# Varying a minibinder against UPF0342 protein LSL_0473

The starting design was an 84-residue helical minibinder that laid its fourth helix across the helices of its target, UPF0342 protein LSL_0473 from Ligilactobacillus salivarius.

Target sequence: MINVYDTANQLEKDLRESQEYKDLQAVVAKVKADDATFAVYKKLREAQKTLQEQQMQGTLDEKVMKSLQEISQEASQYPLMMELMEKERAISVLIDDLNKIIFKPLSEVYDIEG

Starting binder: SIKEKIESLIEILESGIYFTKEANEILVEILEEIEEKNVFEDEDIKESVSFEKNLFKKMGRLGPTSLRIALILLIYLLFQIKNQ

Modelled complex:
Amino acid sequence: MINVYDTANQLEKDLRESQEYKDLQAVVAKVKADDATFAVYKKLREAQKTLQEQQMQGTLDEKVMKSLQEISQEASQYPLMMELMEKERAISVLIDDLNKIIFKPLSEVYDIEG
Amino acid sequence: SIKEKIESLIEILESGIYFTKEANEILVEILEEIEEKNVFEDEDIKESVSFEKNLFKKMGRLGPTSLRIALILLIYLLFQIKNQ
Repeated sequence: MINVYDTANQLEKDLRESQEYKDLQAVVAKVKADDATFAVYKKLREAQKTLQEQQMQGTLDEKVMKSLQEISQEASQYPLMMELMEKERAISVLIDDLNKIIFKPLSEVYDIEG
Repeated sequence: SIKEKIESLIEILESGIYFTKEANEILVEILEEIEEKNVFEDEDIKESVSFEKNLFKKMGRLGPTSLRIALILLIYLLFQIKNQ
């Protein structure tokens, strides 16, 4: 008997053992351990949330926008932040490939044009 | 609309279901639309839009950190359009 949930749980275990996952886990640990980079990481997350909230409330002004953009530029100056973004990109390739495999049979059901 | 597409990017970031090419595709579509409408007269801003578009096309995918940076860029561009 085929149980897709058992297969999915095995996929989770295998994903945790992938090089891409380990690399992401390692760089996140490095960011948390480097006080200067971690501060920038937190400022970036808070900046994005503030921007989103003020945009939706219509309260965003040029002074706030300029300060938030400066935080984004500051983040690009930290090598660990660049490494974080690269490792995030690498695992996203893997996840997208897995997603394509999972959805292929569904796509084939609706492939009536070719 | 550009506003609806930005809201979609925010939803992707908040969902915790990252690491797909969907966010990158939406981002590139927004930048292409801004470039096609030729709404900026400042040549430096126009060059920046073209540069960022090509950078994100080459990247092909966005993680959560890159998506936060991209959202800041997009809202900055919309703010500049309204104040131009």

Along helix 4, binder Ile69, Ile72, Ile75, Tyr76 and Phe79 covered a largely nonpolar strip that included target Leu44, Leu51, Met65 and Met85. Binder Thr65 and Arg68 hydrogen-bonded to target Glu88 and Gln48, respectively. From the binder's loops, Phe19 rested near target Ile95 and Arg61 formed a salt bridge with target Asp96, while binder helix 1 met target Gln48 and Gln52.

All structures and binding changes described here were computed, and none was confirmed by measurement. Each step made one edit to the parent, meaning the best design up to that point.

## Step 1: Threonine 65 to tryptophan

Binder Thr65, on helix 4, lay against target Leu84 and Met85 and bonded to target Glu88 through both backbone and side chain. The tryptophan variant's predicted engagement with the target remained about steady, so the parent was kept.

The indole reached a nonpolar patch including target Val40, Tyr41, Leu44 and Met81. However, the side-chain hydrogen bond disappeared, the binder shifted and helix 1 lost contacts. Gains and losses may have cancelled.

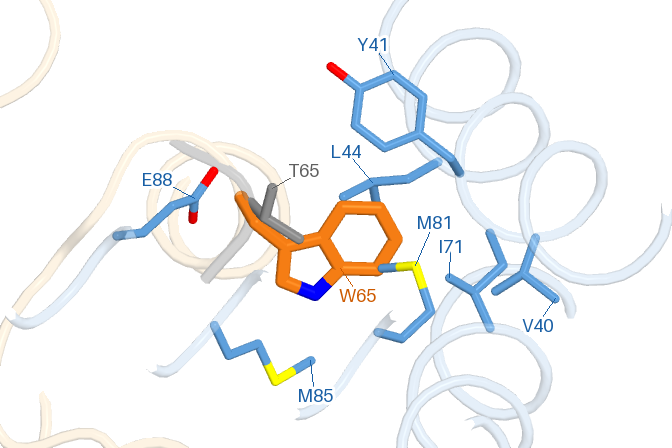
Threonine 65 to tryptophan, with the old side chain gray, the new one orange, and target residues including Tyr41, Leu44, Met85 and Glu88 blue. Dashes in these pictures mark polar contacts in a single prediction; the text follows the consensus of the predictions, so the two can differ.

## Step 2: Isoleucine 69 to tryptophan

Binder Ile69, a turn further along, touched target Leu44 and Met85. Tryptophan was tried; binding dropped, per the model, and the edit was discarded.

The ring kept target Met85 but left Leu44 for Ala75, Ser76 and Met82. It was probably too bulky for the space isoleucine had occupied.

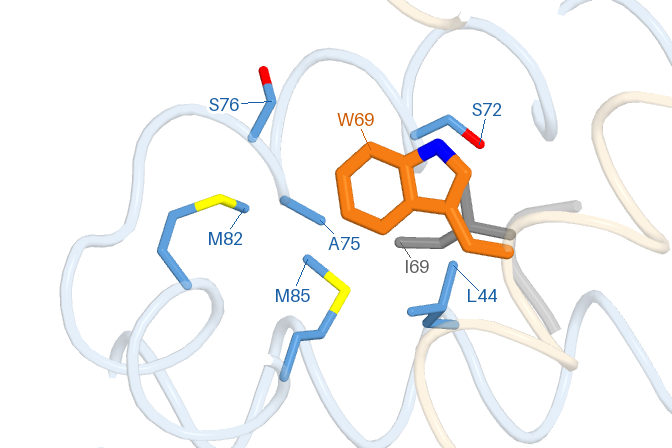
Isoleucine 69 to tryptophan, near target Leu44, Ala75, Ser76, Met82 and Met85.

## Step 3: Isoleucine 72 to glycine

Binder Ile72, midway along helix 4, sat against target Leu51 and Ser72. When glycine was introduced into the parent, predicted binding declined, so isoleucine stayed.

Glycine only grazed target Leu68, Gln69 and Ser72. The binder moved, and its Tyr76 and Phe79 lost contacts. Removing the side chain probably left a gap, and glycine also tends to loosen helices.

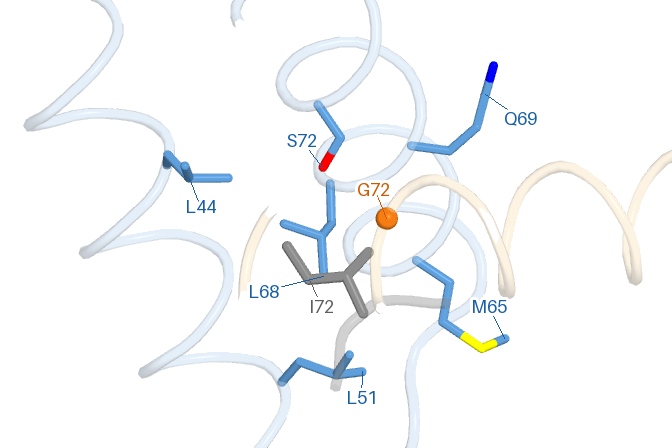
Isoleucine 72 to glycine, among target Leu51, Leu68, Gln69 and Ser72.

## Step 4: Isoleucine 69 to leucine

Binder Ile69, still resting on target Leu44 and Met85, was exchanged for its isomer. The leucine variant's modelled engagement intensified, and it became the parent.

Leucine kept both partners and added target Ser72. Binder Phe51, Leu55 and Met59 on helix 3 gained contacts as helix 1 lost some. Branching further from the backbone may have let the binder settle better without the bulk of tryptophan.

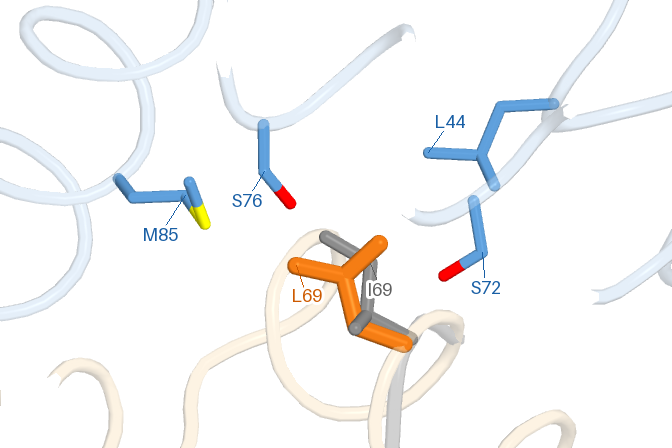
Isoleucine 69 to leucine, with target Leu44, Ser72, Ser76 and Met85.

## Step 5: Leucine 73 to proline

Binder Leu73, on helix 4, only brushed target Gln69. Proline was tried; binding dropped steeply, per the model, and the parent stood.

The variant could not be placed reliably on the target. Proline lacks the backbone hydrogen that a helix uses for bonding, so it plausibly disrupted the main binding helix.

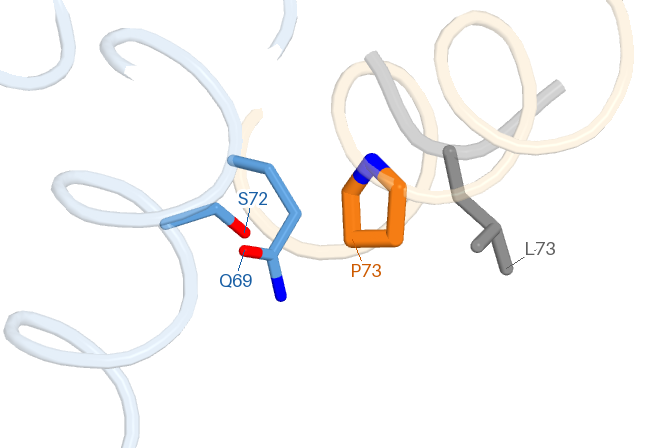
Leucine 73 to proline, with target Gln69 and Ser72.

## Step 6: Glutamate 14 to isoleucine

Binder Glu14, on helix 1, now made only glancing contact with target Gln55. With isoleucine introduced, computed binding held roughly steady, and the edit was not adopted.

Isoleucine found no consistent partner, suggesting that this position was peripheral. The salt bridge from binder Arg61 to target Asp96 also vanished, at little apparent cost.

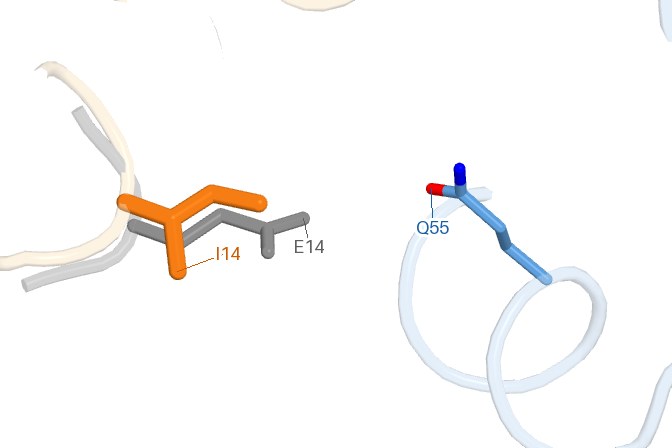
Glutamate 14 to isoleucine, with target Gln55.

## Step 7: Isoleucine 72 to valine

In this parent, binder Ile72 met target Leu68, Gln69 and Ser72. The valine variant's engagement was predicted to fade, and it was set aside.

Valine kept target Ser72 but otherwise touched Gln48 and Leu51. One carbon shorter than isoleucine, it probably underfilled the site, as glycine seemed to.

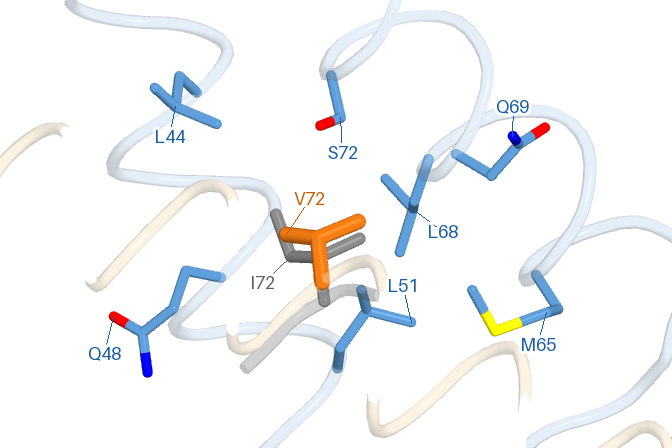
Isoleucine 72 to valine, among target Gln48, Leu51, Leu68, Gln69 and Ser72.

## Step 8: Serine 66 to threonine

Binder Ser66, early in helix 4, leaned on target Met85. Threonine was tried; binding rose, per the model, and the edit was carried forward.

Threonine touched the same methionine, which binder Leu55 now reached too, while binder Ile75 lost target Gln55. The added methyl group may have tightened the packing around that flexible, nonpolar methionine.

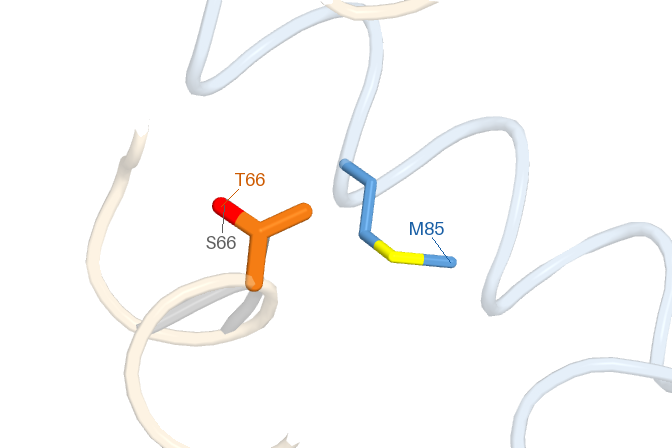
Serine 66 to threonine, beside target Met85.

## Step 9: Tyrosine 76 to phenylalanine

Binder Tyr76, late in helix 4, covered target Met65, Lys66 and Gln69. When phenylalanine took its place, predicted binding held about steady, so tyrosine remained.

The ring kept the same partners, and binder Glu14 gained a hydrogen bond to target Gln55. In this parent, the hydroxyl seemed dispensable.

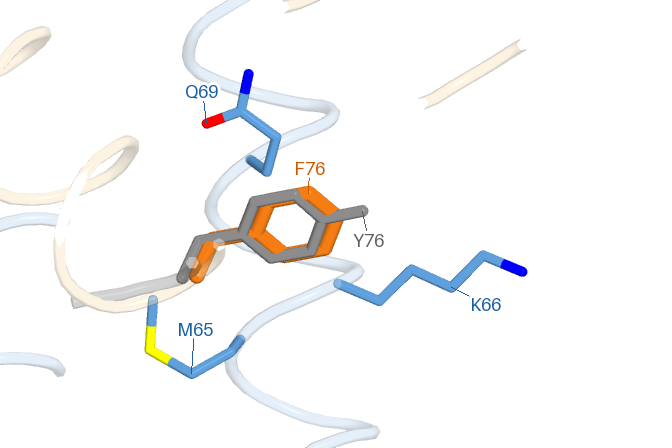
Tyrosine 76 to phenylalanine, with target Met65, Lys66 and Gln69.

## Step 10: Methionine 59 to glutamine

Binder Met59, on helix 3, lay against target Met85 and Glu86. The glutamine variant's computed engagement faded, leaving the parent unchanged.

Glutamine lost both contacts and merely skimmed target Arg89. Although similar in length to methionine, it ends in a polar amide that probably suited the surface of target Met85 less well.

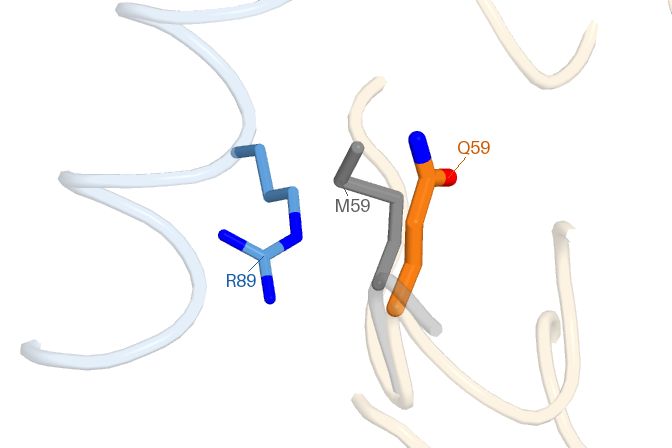
Methionine 59 to glutamine, near target Arg89, with the old binder overlaid on the new pose.

## Step 11: Proline 64 to lysine

Binder Pro64 rested on target Glu88 at the start of helix 4. Lysine was tried; binding fell sharply, per the model, and proline was retained.

Despite its opposite charge, lysine hardly reached the glutamate. Binder helix 3 lost contacts while helix 1 regained some. Proline is often favorable at a helix's beginning, and its rigidity may have helped orient the binder.

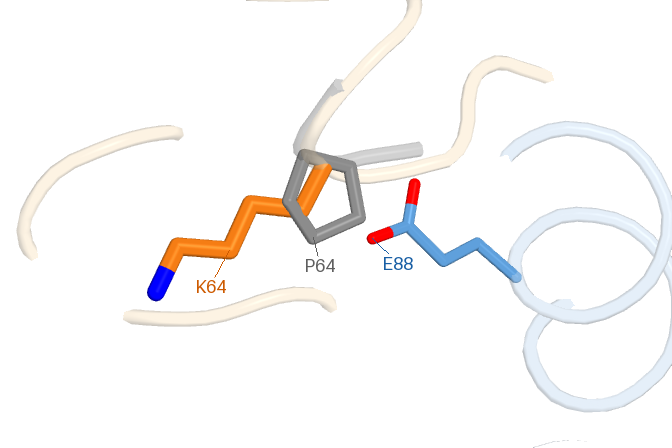
Proline 64 to lysine, with target Glu88.

## Step 12: Isoleucine 75 to tyrosine

Binder Ile75, on helix 4, contacted target Leu51 and Met65. When tyrosine was introduced, predicted binding improved greatly, and this variant became the parent.

Tyrosine lay against target Leu51 and Gln55, a mixed surface that may suit a ring with a polar tip. Further away, binder Phe19 gained target Ile95, Asp96 and Asn99, so some of the benefit may have been indirect.

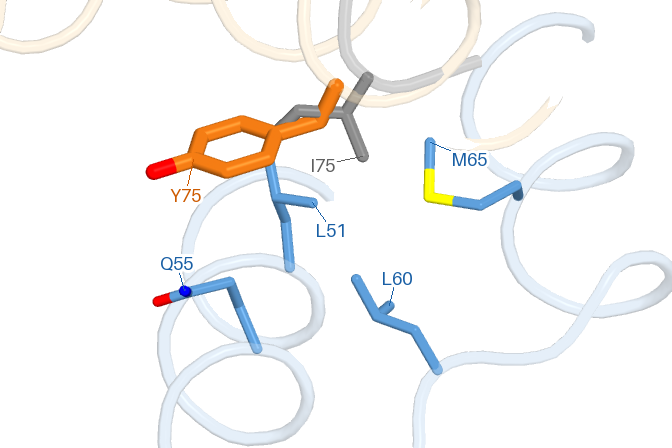
Isoleucine 75 to tyrosine, among target Leu51, Gln55, Leu60 and Met65.

## Step 13: Methionine 59 to glutamate

Binder Met59 now spanned target Met85, Glu86 and Arg89. The glutamate variant's modelled engagement faded markedly, and the edit was dropped.

Glutamate kept only target Met85 and made no salt bridge with Arg89. A negative charge near target Glu86 was probably unfavorable, and, as with glutamine, nonpolar packing was sacrificed.

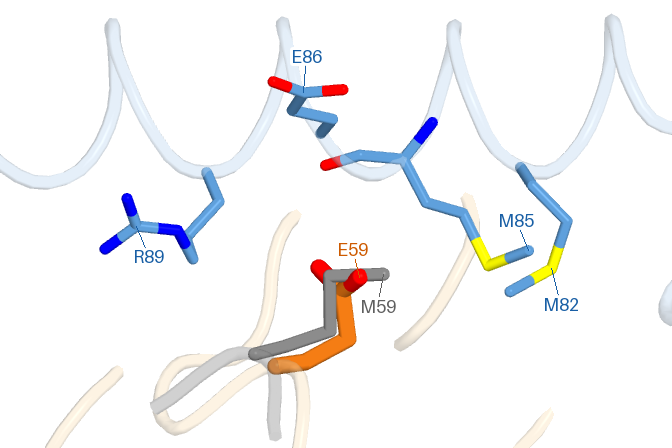
Methionine 59 to glutamate, with target Met82, Met85, Glu86 and Arg89.

## Step 14: Isoleucine 72 to phenylalanine

Binder Ile72 now nestled against target Ala47 and Leu68. Phenylalanine was tried; binding dropped heavily, per the model, and isoleucine stayed.

Phenylalanine added target Gln48 and Leu51, plus a backbone hydrogen bond to target Gln69, but binder Phe19 lost contacts. An oversized side chain may have gained local contact while unseating the rest of the interface.

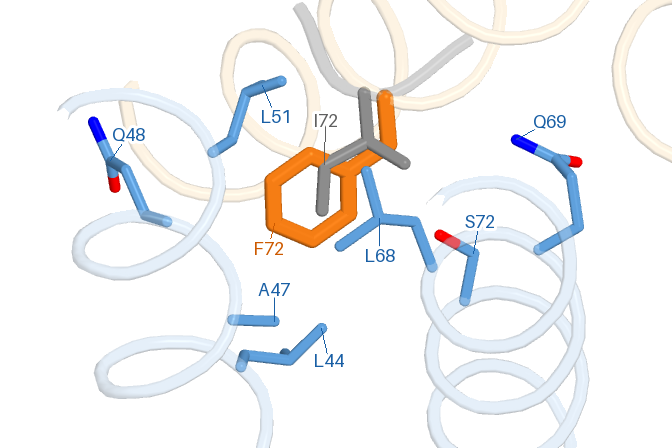
Isoleucine 72 to phenylalanine, among target Ala47, Gln48, Leu51, Leu68 and Gln69.

## Step 15: Tyrosine 76 to phenylalanine

Binder Tyr76, now next to Tyr75, touched target Met65 and Gln69. When phenylalanine was introduced into this parent, predicted binding declined sharply, and the edit was rejected.

The ring kept those partners and added target Lys66, while binder Phe19 lost target Ile95, Asp96 and Asn99. The local contacts did not explain the decline. The same edit had been neutral in step 9, so its effect appeared to depend on the parent.

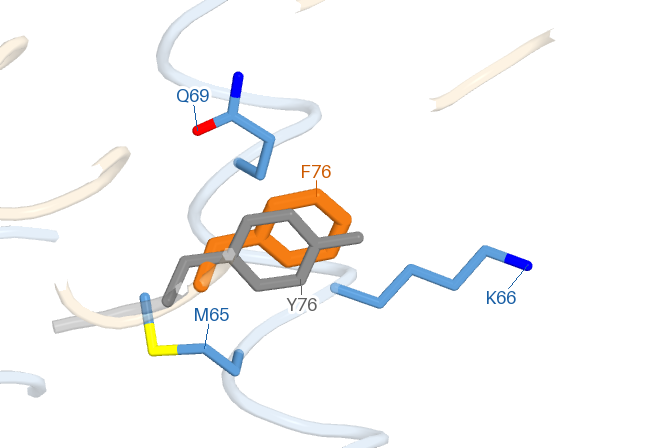
Tyrosine 76 to phenylalanine, beside target Met65, Lys66 and Gln69.

## Step 16: Arginine 68 to valine

Binder Arg68, on helix 4, stretched along target Leu44, Arg45 and Gln48, hydrogen-bonding to the last. The valine variant's predicted engagement weakened greatly, so arginine was kept.

Valine still touched target Leu44 and Gln48 but lost the hydrogen bond, and binder Phe19 again shed contacts. Arginine's reach and polar tip apparently outweighed any repulsion from target Arg45.

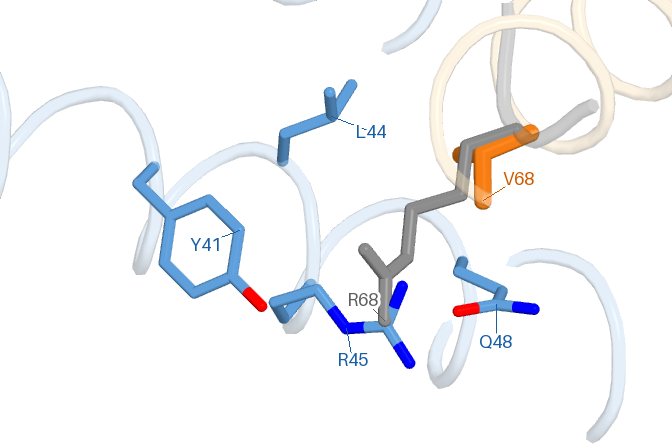
Arginine 68 to valine, with target Tyr41, Leu44, Arg45 and Gln48.

## Step 17: Phenylalanine 51 to glutamine

Binder Phe51, on helix 3, sat over target Ser76. Glutamine was tried; binding fell steeply, per the model, and the parent was retained.

Glutamine scarcely met target Gln73, and binder Glu22 lost its salt bridge to target Lys100. The broad ring may have braced helix 3 in a way that a flexible amide could not.

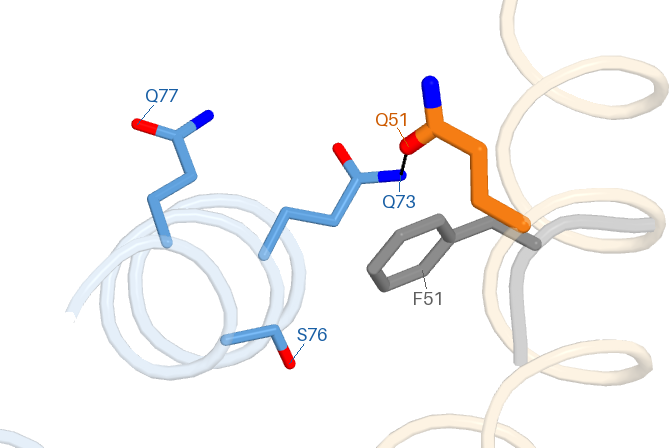
Phenylalanine 51 to glutamine, near target Gln73, Ser76 and Gln77.

## The resulting design and what the target wants

The best design combined isoleucine 69 to leucine, serine 66 to threonine and isoleucine 75 to tyrosine. Its predicted binding was far better than that of the start, and its interface was modelled with confidence.

Final binder: SIKEKIESLIEILESGIYFTKEANEILVEILEEIEEKNVFEDEDIKESVSFEKNLFKKMGRLGPTTLRLALILLYYLLFQIKNQ

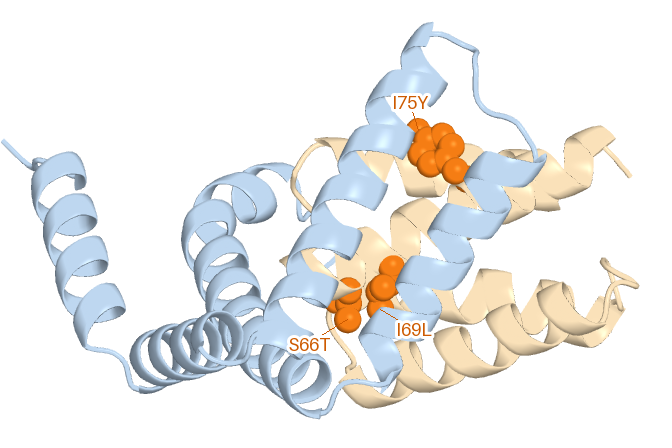
The whole final complex, with the target pale blue, the binder pale orange and side chains that differ from the start as orange spheres.

The predictions favored an interface carried by binder helix 4, with side chains closely matched to their sites. Leucine did best at 69, between target Leu44 and Met85, and threonine beat serine at 66. Isoleucine at 72 outperformed both smaller and larger replacements. Tyrosine suited 75, against target Leu51 and Gln55, and in its presence 76 also preferred tyrosine. Position 68 favored a long hydrogen-bonding arginine, and 64 a rigid proline.

Support came from binder helix 3, where aromatic Phe51 and nonpolar Met59 were preferred, and probably from binder Phe19, whose loop contacts dwindled in several of the poorest variants. The predictions argued against proline or glycine in the middle of helix 4, large rings at binder positions 69 and 72, and polar replacements at 51 and 59. They also gave no reliable reward for extra local contact when it cost contact elsewhere.